Scientist: The target is an RNase III domain-containing protein from Oscillatoriales: MFELFASLLITQRMVEWYPVGANRKATTSINMNTIEYLGDNLWGAEILKQYDQEDEDGMREVYMGVQIDCNTRRFLPIVIRRITATGQVIVETTLEGNGFISPIGSEKGILTICDR

The starting minibinder is: MITLEEALKLVNSSGGEKLDKKIEKAKKEGKLEELKEINEAIKKNYDKLVKKGIPRIRIDSFLEALEEAIEKLEE

Predicted complex (target, then binder):
């Protein structure tokens, strides 16, 4: 009974998220429905990082709208949302002017999009 | 005794390869305390690193990888 309720809630939230990287601290997933080839080995996608524990601001998840450059194996977060365990958006930012960055930790798995 | 300048150089380095090499070296030489010092220095200087132009996601991901490595070495 209890597990059925939890399963239903998790299923609704996770329908679109496919895990591509994980360690003890975080799991990184790609929204498979948002993958878009942009040409020149560049891909667009939505990414979700889910942390094992909250940080001091209560952040548990980070949503990102990104471009992934398979030529350099780097990505550009265009939109970033830091989200609490209850789903509240703490802050939304863009990464203007900083350019493409290398994925680190559980993020490294986003580069599997480059093998499509 | 990691300074802000040293923390900036670590987090501002391109790619995760430098972090991976530092973790691997610490595992071989048993230098858990060095990793902890780096972790604390980055946390202590978080806001300053952001003001210096380091993206939050880069700092967060650096800490994620570093803390996971520290935890594994303590097992």
């Amino acid at each position: 009974m209890f597990e059925l309720f939890a399963s239903l809630l998790i299923t609704q939230r996770m329908v679109e998220w496919y895990p591509v990287g994980a360690n003890r601290k975080a799991t990184t997933s790609i929204n498979m429905n948002t993958i878009e080839y942009l040409g020149d080995n560049l891909w667009g996608a939505e990414i979700l990082k889910q942390y094992d524990q909250e940080d001091e601001d209560g952040m548990r998840e980070v949503y990102m709208g990104v471009q992934i450059d398979c030529n350099t194996r780097r990505f550009l977060p265009i939109v970033i949302r830091r989200i609490t365990a209850t789903g509240q958006v703490i802050v939304e930012t863009t990464l203007e002017g900083n350019g493409f960055i290398s994925p680190i930790g559980s993020e490294k798995g986003i580069l599997t999009i480059c093998d499509r | 005794m990691i300074t802000l300048e040293e923390a900036l150089k670590l987090v501002n380095s391109s790619g995760g390869e430098k972090l991976d090499k530092k973790i691997e070296k610490a595992k071989k030489e048993g230098k858990l305390e060095e990793l902890k010092e780096i972790n604390e220095a980055i946390k202590k200087n978080y806001d300053k690193l952001v003001k210096k132009g380091i993206p939050r996601i880069r700092i967060d991901s650096f800490l994620e990888a570093l803390e996971e490595a520290i935890e594994k070495l303590e097992e």

Every structure and binding effect here is a computed prediction, not a measurement.

Which direction does affinity move with the binder mutation R58Q?

Colleague: Upward, as predicted, making this the running best. Both side chains, on helix 4, rest against target Ile101, and binder Ile57 now also reaches target Ile80. Shedding a charge may suit this hydrophobic patch.

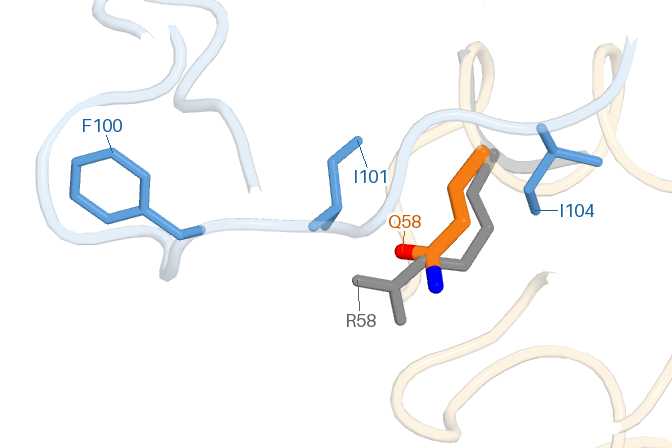
R58Q near target Phe100, Ile101 and Ile104, with the old side chain gray, the new orange and target residues blue. The close-ups each come from a single predicted structure, whose polar contacts are dashed; the text goes by what most predictions agree on, which may be fewer bonds.

Scientist: Would D60Q with E68F be a stronger or weaker candidate?

Colleague: Weaker, the model suggests. On helix 4, Gln60 reduces a salt bridge with target Arg82 to a hydrogen bond. Phe68 still touches target Asn23 and Arg24 but loses glutamate's hydrogen bonds to them. Either mutation could be responsible.

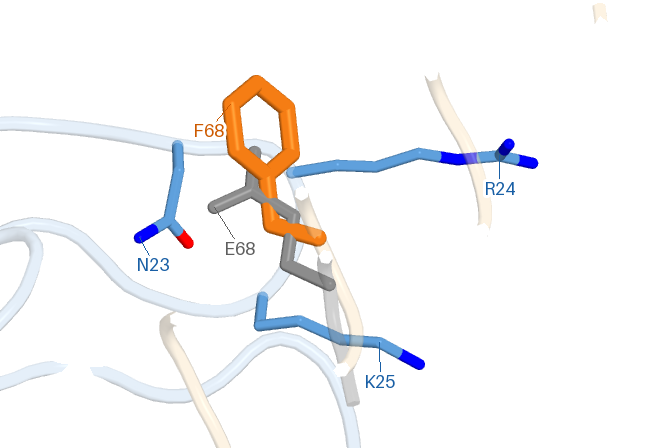
E68F beside target Asn23, Arg24 and Lys25.

Scientist: Does E71R cost us any binding?

Colleague: Yes, predicted binding falls. Glu71, on helix 4, forms a salt bridge with target Lys25. Arginine gives that up and sits near target Arg24, where like charges probably repel.

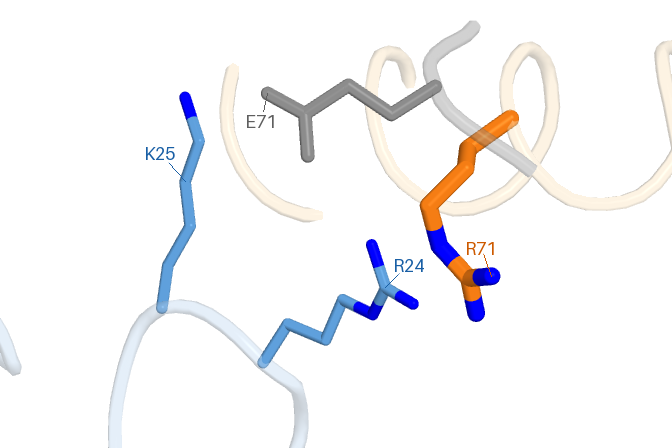
E71R beside target Arg24 and Lys25.

Scientist: Judge the S61L mutant: does binding drop?

Colleague: Yes, sharply, in the prediction. Ser61, on helix 4, hydrogen-bonds to target Lys49 and Glu107 and lies against Ile104. The mutant cannot be placed reliably, but leucine lacks the hydroxyl and is probably too bulky here.

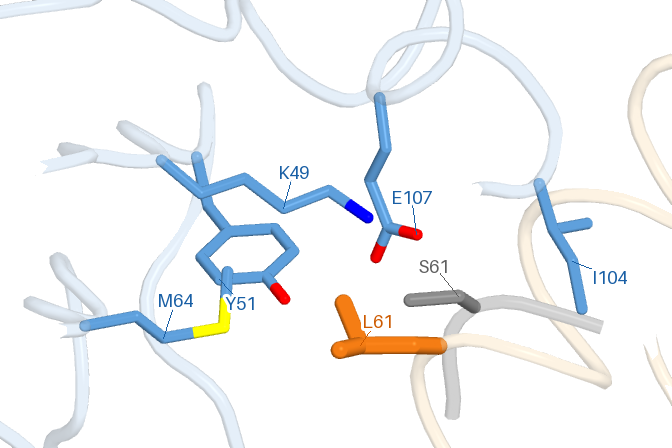
S61L among target Lys49, Tyr51, Met64, Ile104 and Glu107.

Scientist: Should E68W be considered a downgrade from the running best?

Colleague: No, it is predicted to be a lateral move, so Glu68 stays. Tryptophan leans on target Asn23 and Arg24 without glutamate's hydrogen bonds. New ones from binder Ser13 to target Arg74 and Ser102 may compensate.

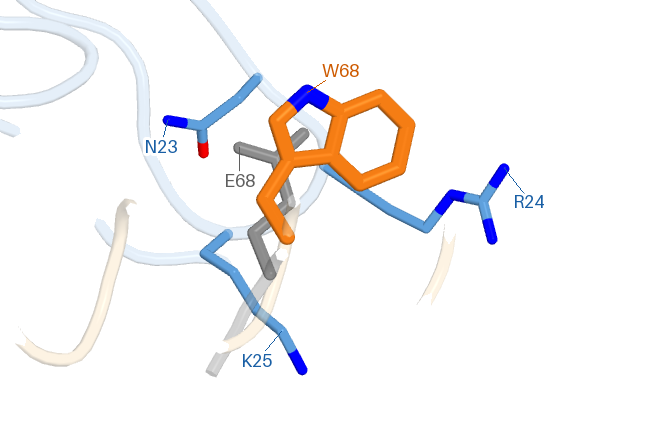
E68W beside target Asn23, Arg24 and Lys25.

Scientist: Which way does affinity go with E68D?

Colleague: Upward, by the computation, and Asp68 is kept. It retains contact with target Asn23 and the hydrogen bond to Arg24's backbone, though the one to Asn23 goes. Binder Glu64 also settles against target Ala26. The shorter acid may fit better, but the contacts don't clearly explain the gain.

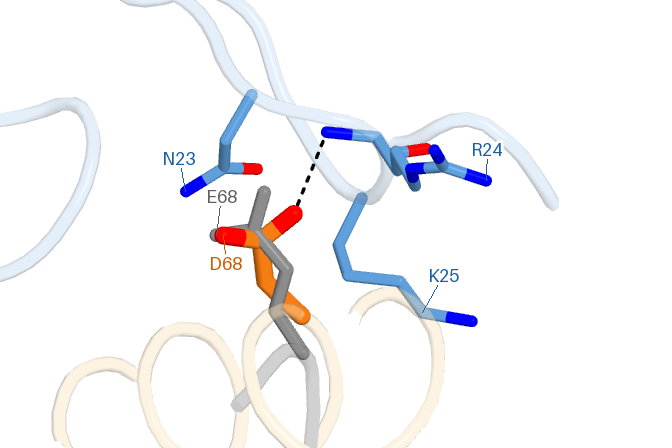
E68D beside target Asn23, Arg24 and Lys25.

Scientist: Is D68R with E71Q a stronger or weaker candidate?

Colleague: Far weaker in the model, with no dependable binding arrangement. Two acids facing target Arg24 and Lys25 disappear and a positive charge arrives, plausibly turning attraction into repulsion.

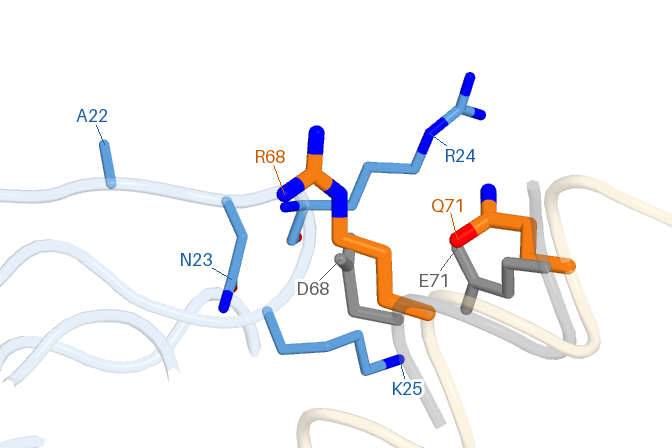
D68R and E71Q laid onto the earlier design's pose, near target Ala22, Asn23, Arg24 and Lys25.

Scientist: Does E64K with D68A cost us anything?

Colleague: Yes, a great deal of predicted binding, and the binder's placement becomes uncertain. Glu64, on helix 4, forms a salt bridge with target Lys49 and hydrogen bonds with Asn23 and Ser106. Reversing its charge probably disrupts that network, though losing Asp68's hydrogen bond may contribute.

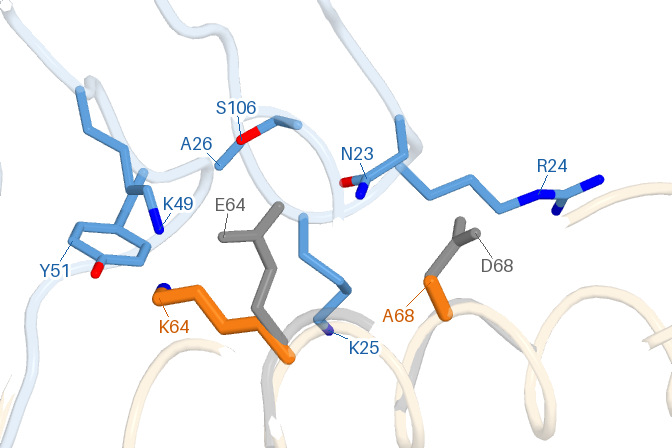
E64K and D68A laid onto the earlier design's pose, near target Asn23, Arg24, Lys49 and Ser106.

Scientist: Judge D68K alone: does binding drop?

Colleague: Yes, computed binding drops steeply, leaving no trustworthy pose. Lysine cannot accept aspartate's hydrogen bond from the backbone of target Arg24, and its charge is probably unwelcome beside that basic loop.

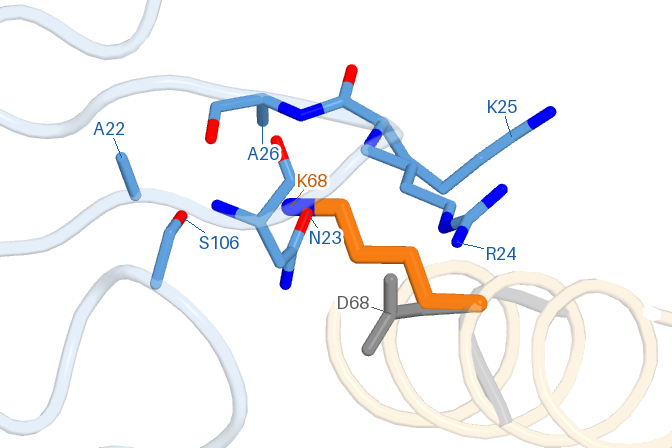
D68K laid onto the earlier design's pose, near target Asn23, Arg24 and Lys25.

Scientist: Is D60Q with E71W a downgrade from the running best?

Colleague: Yes, a large predicted downgrade. Asp60 only grazes target Tyr51 and Arg82 here, while Gln60 hydrogen-bonds to Arg82. Trp71 trades the salt bridge with target Lys25 for contact with Arg24. That lost bridge is a suspect, but neither mutation is isolated.

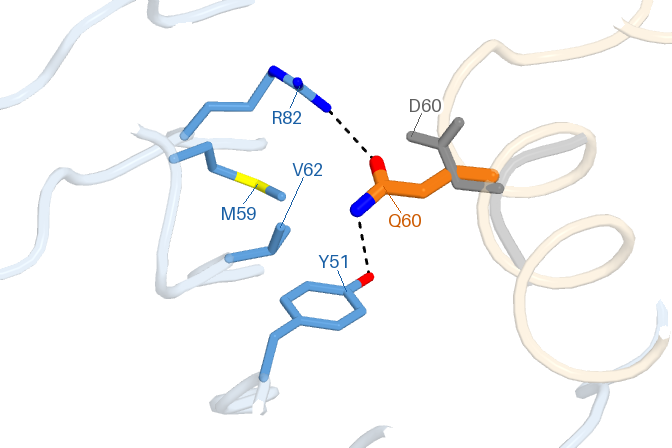
D60Q among target Tyr51, Met59, Val62 and Arg82.

Scientist: Where does affinity move with F62Y?

Colleague: Essentially nowhere, the model says, so Phe62 stays. This helix 4 ring only brushes target Ile104. Tyrosine makes fuller contact, without evident benefit.

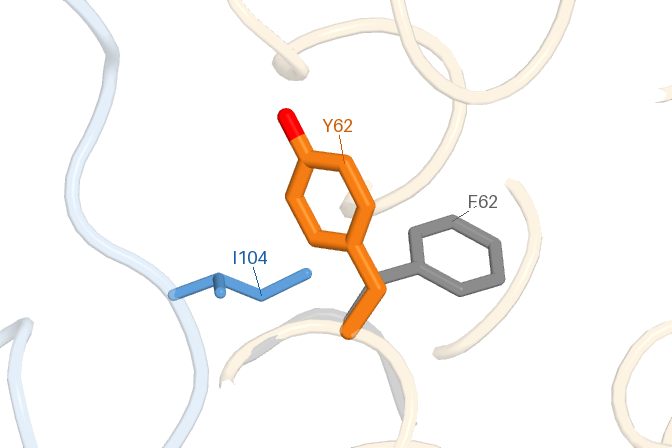
F62Y beside target Ile104.

Scientist: Would E75Q be stronger or weaker?

Colleague: Neither; predicted binding is about equivalent, and Glu75 remains. Glutamine loses the salt bridge with target Arg24 and scarcely reaches it. At the binder's presumably mobile tip, that pairing may be worth little.

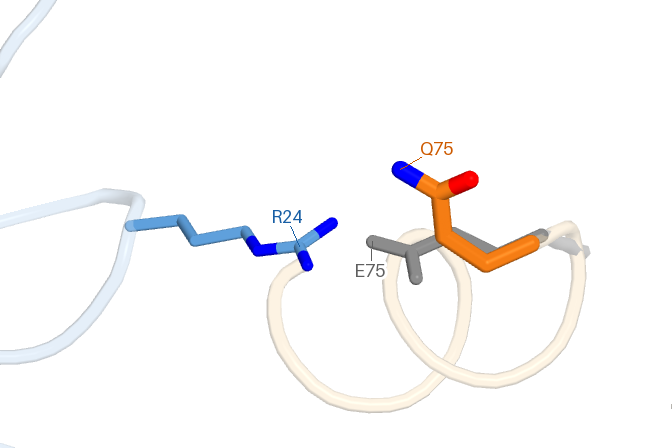
E75Q beside target Arg24.

Scientist: Is there a cost to V11A with I57F?

Colleague: No, modelled binding improves, and both carry forward. Position 11, on helix 1, has no consistent target contact either way. On helix 4, Phe57 keeps isoleucine's contacts with target Met64 and Ile80 and adds Pro77 and Ile101, while a backbone hydrogen bond to Glu96 goes. The ring plausibly fills this hydrophobic patch better, though Ala11 may contribute.

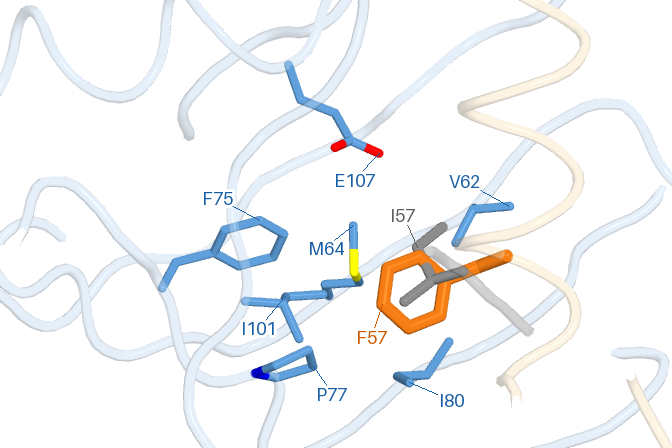
I57F among target Met64, Pro77, Ile80 and Ile101.

Scientist: Judge S14G with I42F: does binding drop?

Colleague: No, it is predicted to climb, and both join the running best. In a binder loop, Gly14 keeps serine's backbone hydrogen bond to target Arg74 and adds one to Ser102, perhaps through greater backbone freedom. Binder Leu19 and Ala65 also meet target Ile104. Position 42, on helix 3, makes no lasting target contact before or after, but could act indirectly.

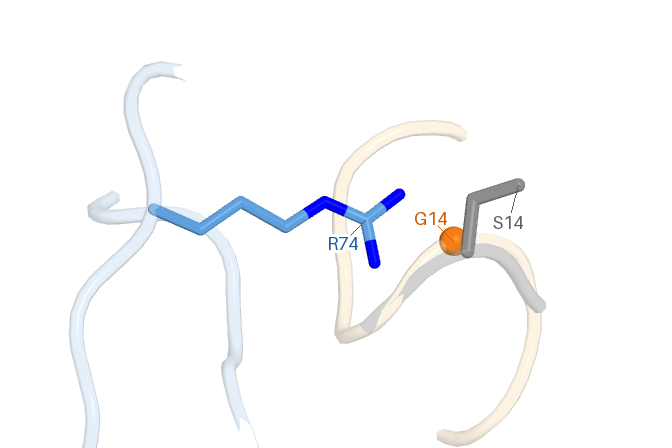
S14G beside target Arg74.

Scientist: Should we count P55I as a downgrade?

Colleague: No, a sideways step in predicted binding, so Pro55 stays. This loop residue switches from target Glu96 and Gly97 to Leu95. Binder Phe57 meanwhile exchanges target Pro77 and Ile80 for Lys49, Val62 and Phe75, apparently an even trade.

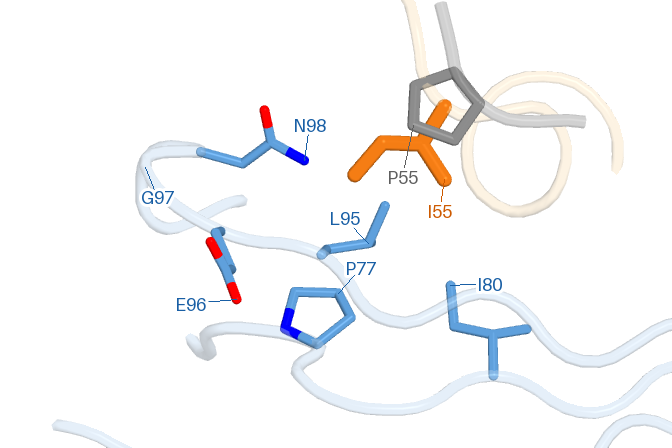
P55I near target Leu95, Glu96 and Gly97.

Scientist: Which direction does affinity move with S61N?

Colleague: Far downward, in the prediction. Asparagine keeps serine's hydrogen bonds to target Lys49 and Glu107, though binder Glu64 loses its packing against Lys49. The contacts hardly explain so large a fall; since leucine also fares badly, size may be the problem.

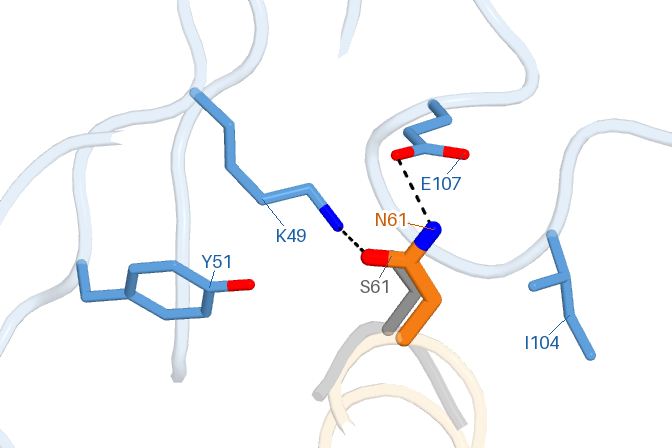
S61N among target Lys49, Tyr51, Ile104 and Glu107.

Scientist: Which design comes out best overall?

Colleague: The one carrying V11A, S14G, I42F, I57F, R58Q and E68D, predicted to bind far better than the start: MITLEEALKLANSGGGEKLDKKIEKAKKEGKLEELKEINEAFKKNYDKLVKKGIPRFQIDSFLEALEDAIEKLEE

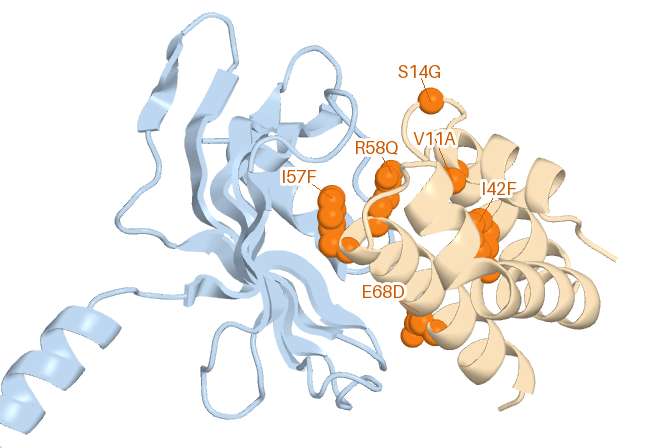
The final complex, with the target pale blue, the binder pale orange and side chains that differ from the start as orange spheres.

Scientist: What does this target want from a binder?

Colleague: The predictions favor an interface carried mainly by helix 4. At one end, Phe57 and neutral Gln58 cover the target's hydrophobic patch of Met64, Pro77, Ile80 and Ile101, although phenylalanine's benefit is seen only alongside V11A. In the middle, small, polar Ser61 and acidic Glu64 engage target Lys49 and its neighbors. Further along, Asp68 and Glu71 complement target Asn23, Arg24 and Lys25. Outside that helix, the binder's Gly14 and Gly15 offer backbone hydrogen bonds to target Ser102, while its Asp20 and Glu24 pair with target Lys108.

The predictions argue against enlarging binder Ser61 or placing positive charge at 68, 71 and probably 64. Keeping Asp60 is prudent, since both mutants replacing it lose predicted binding, though each carries another mutation. Positions 55, 62 and 75 look more forgiving.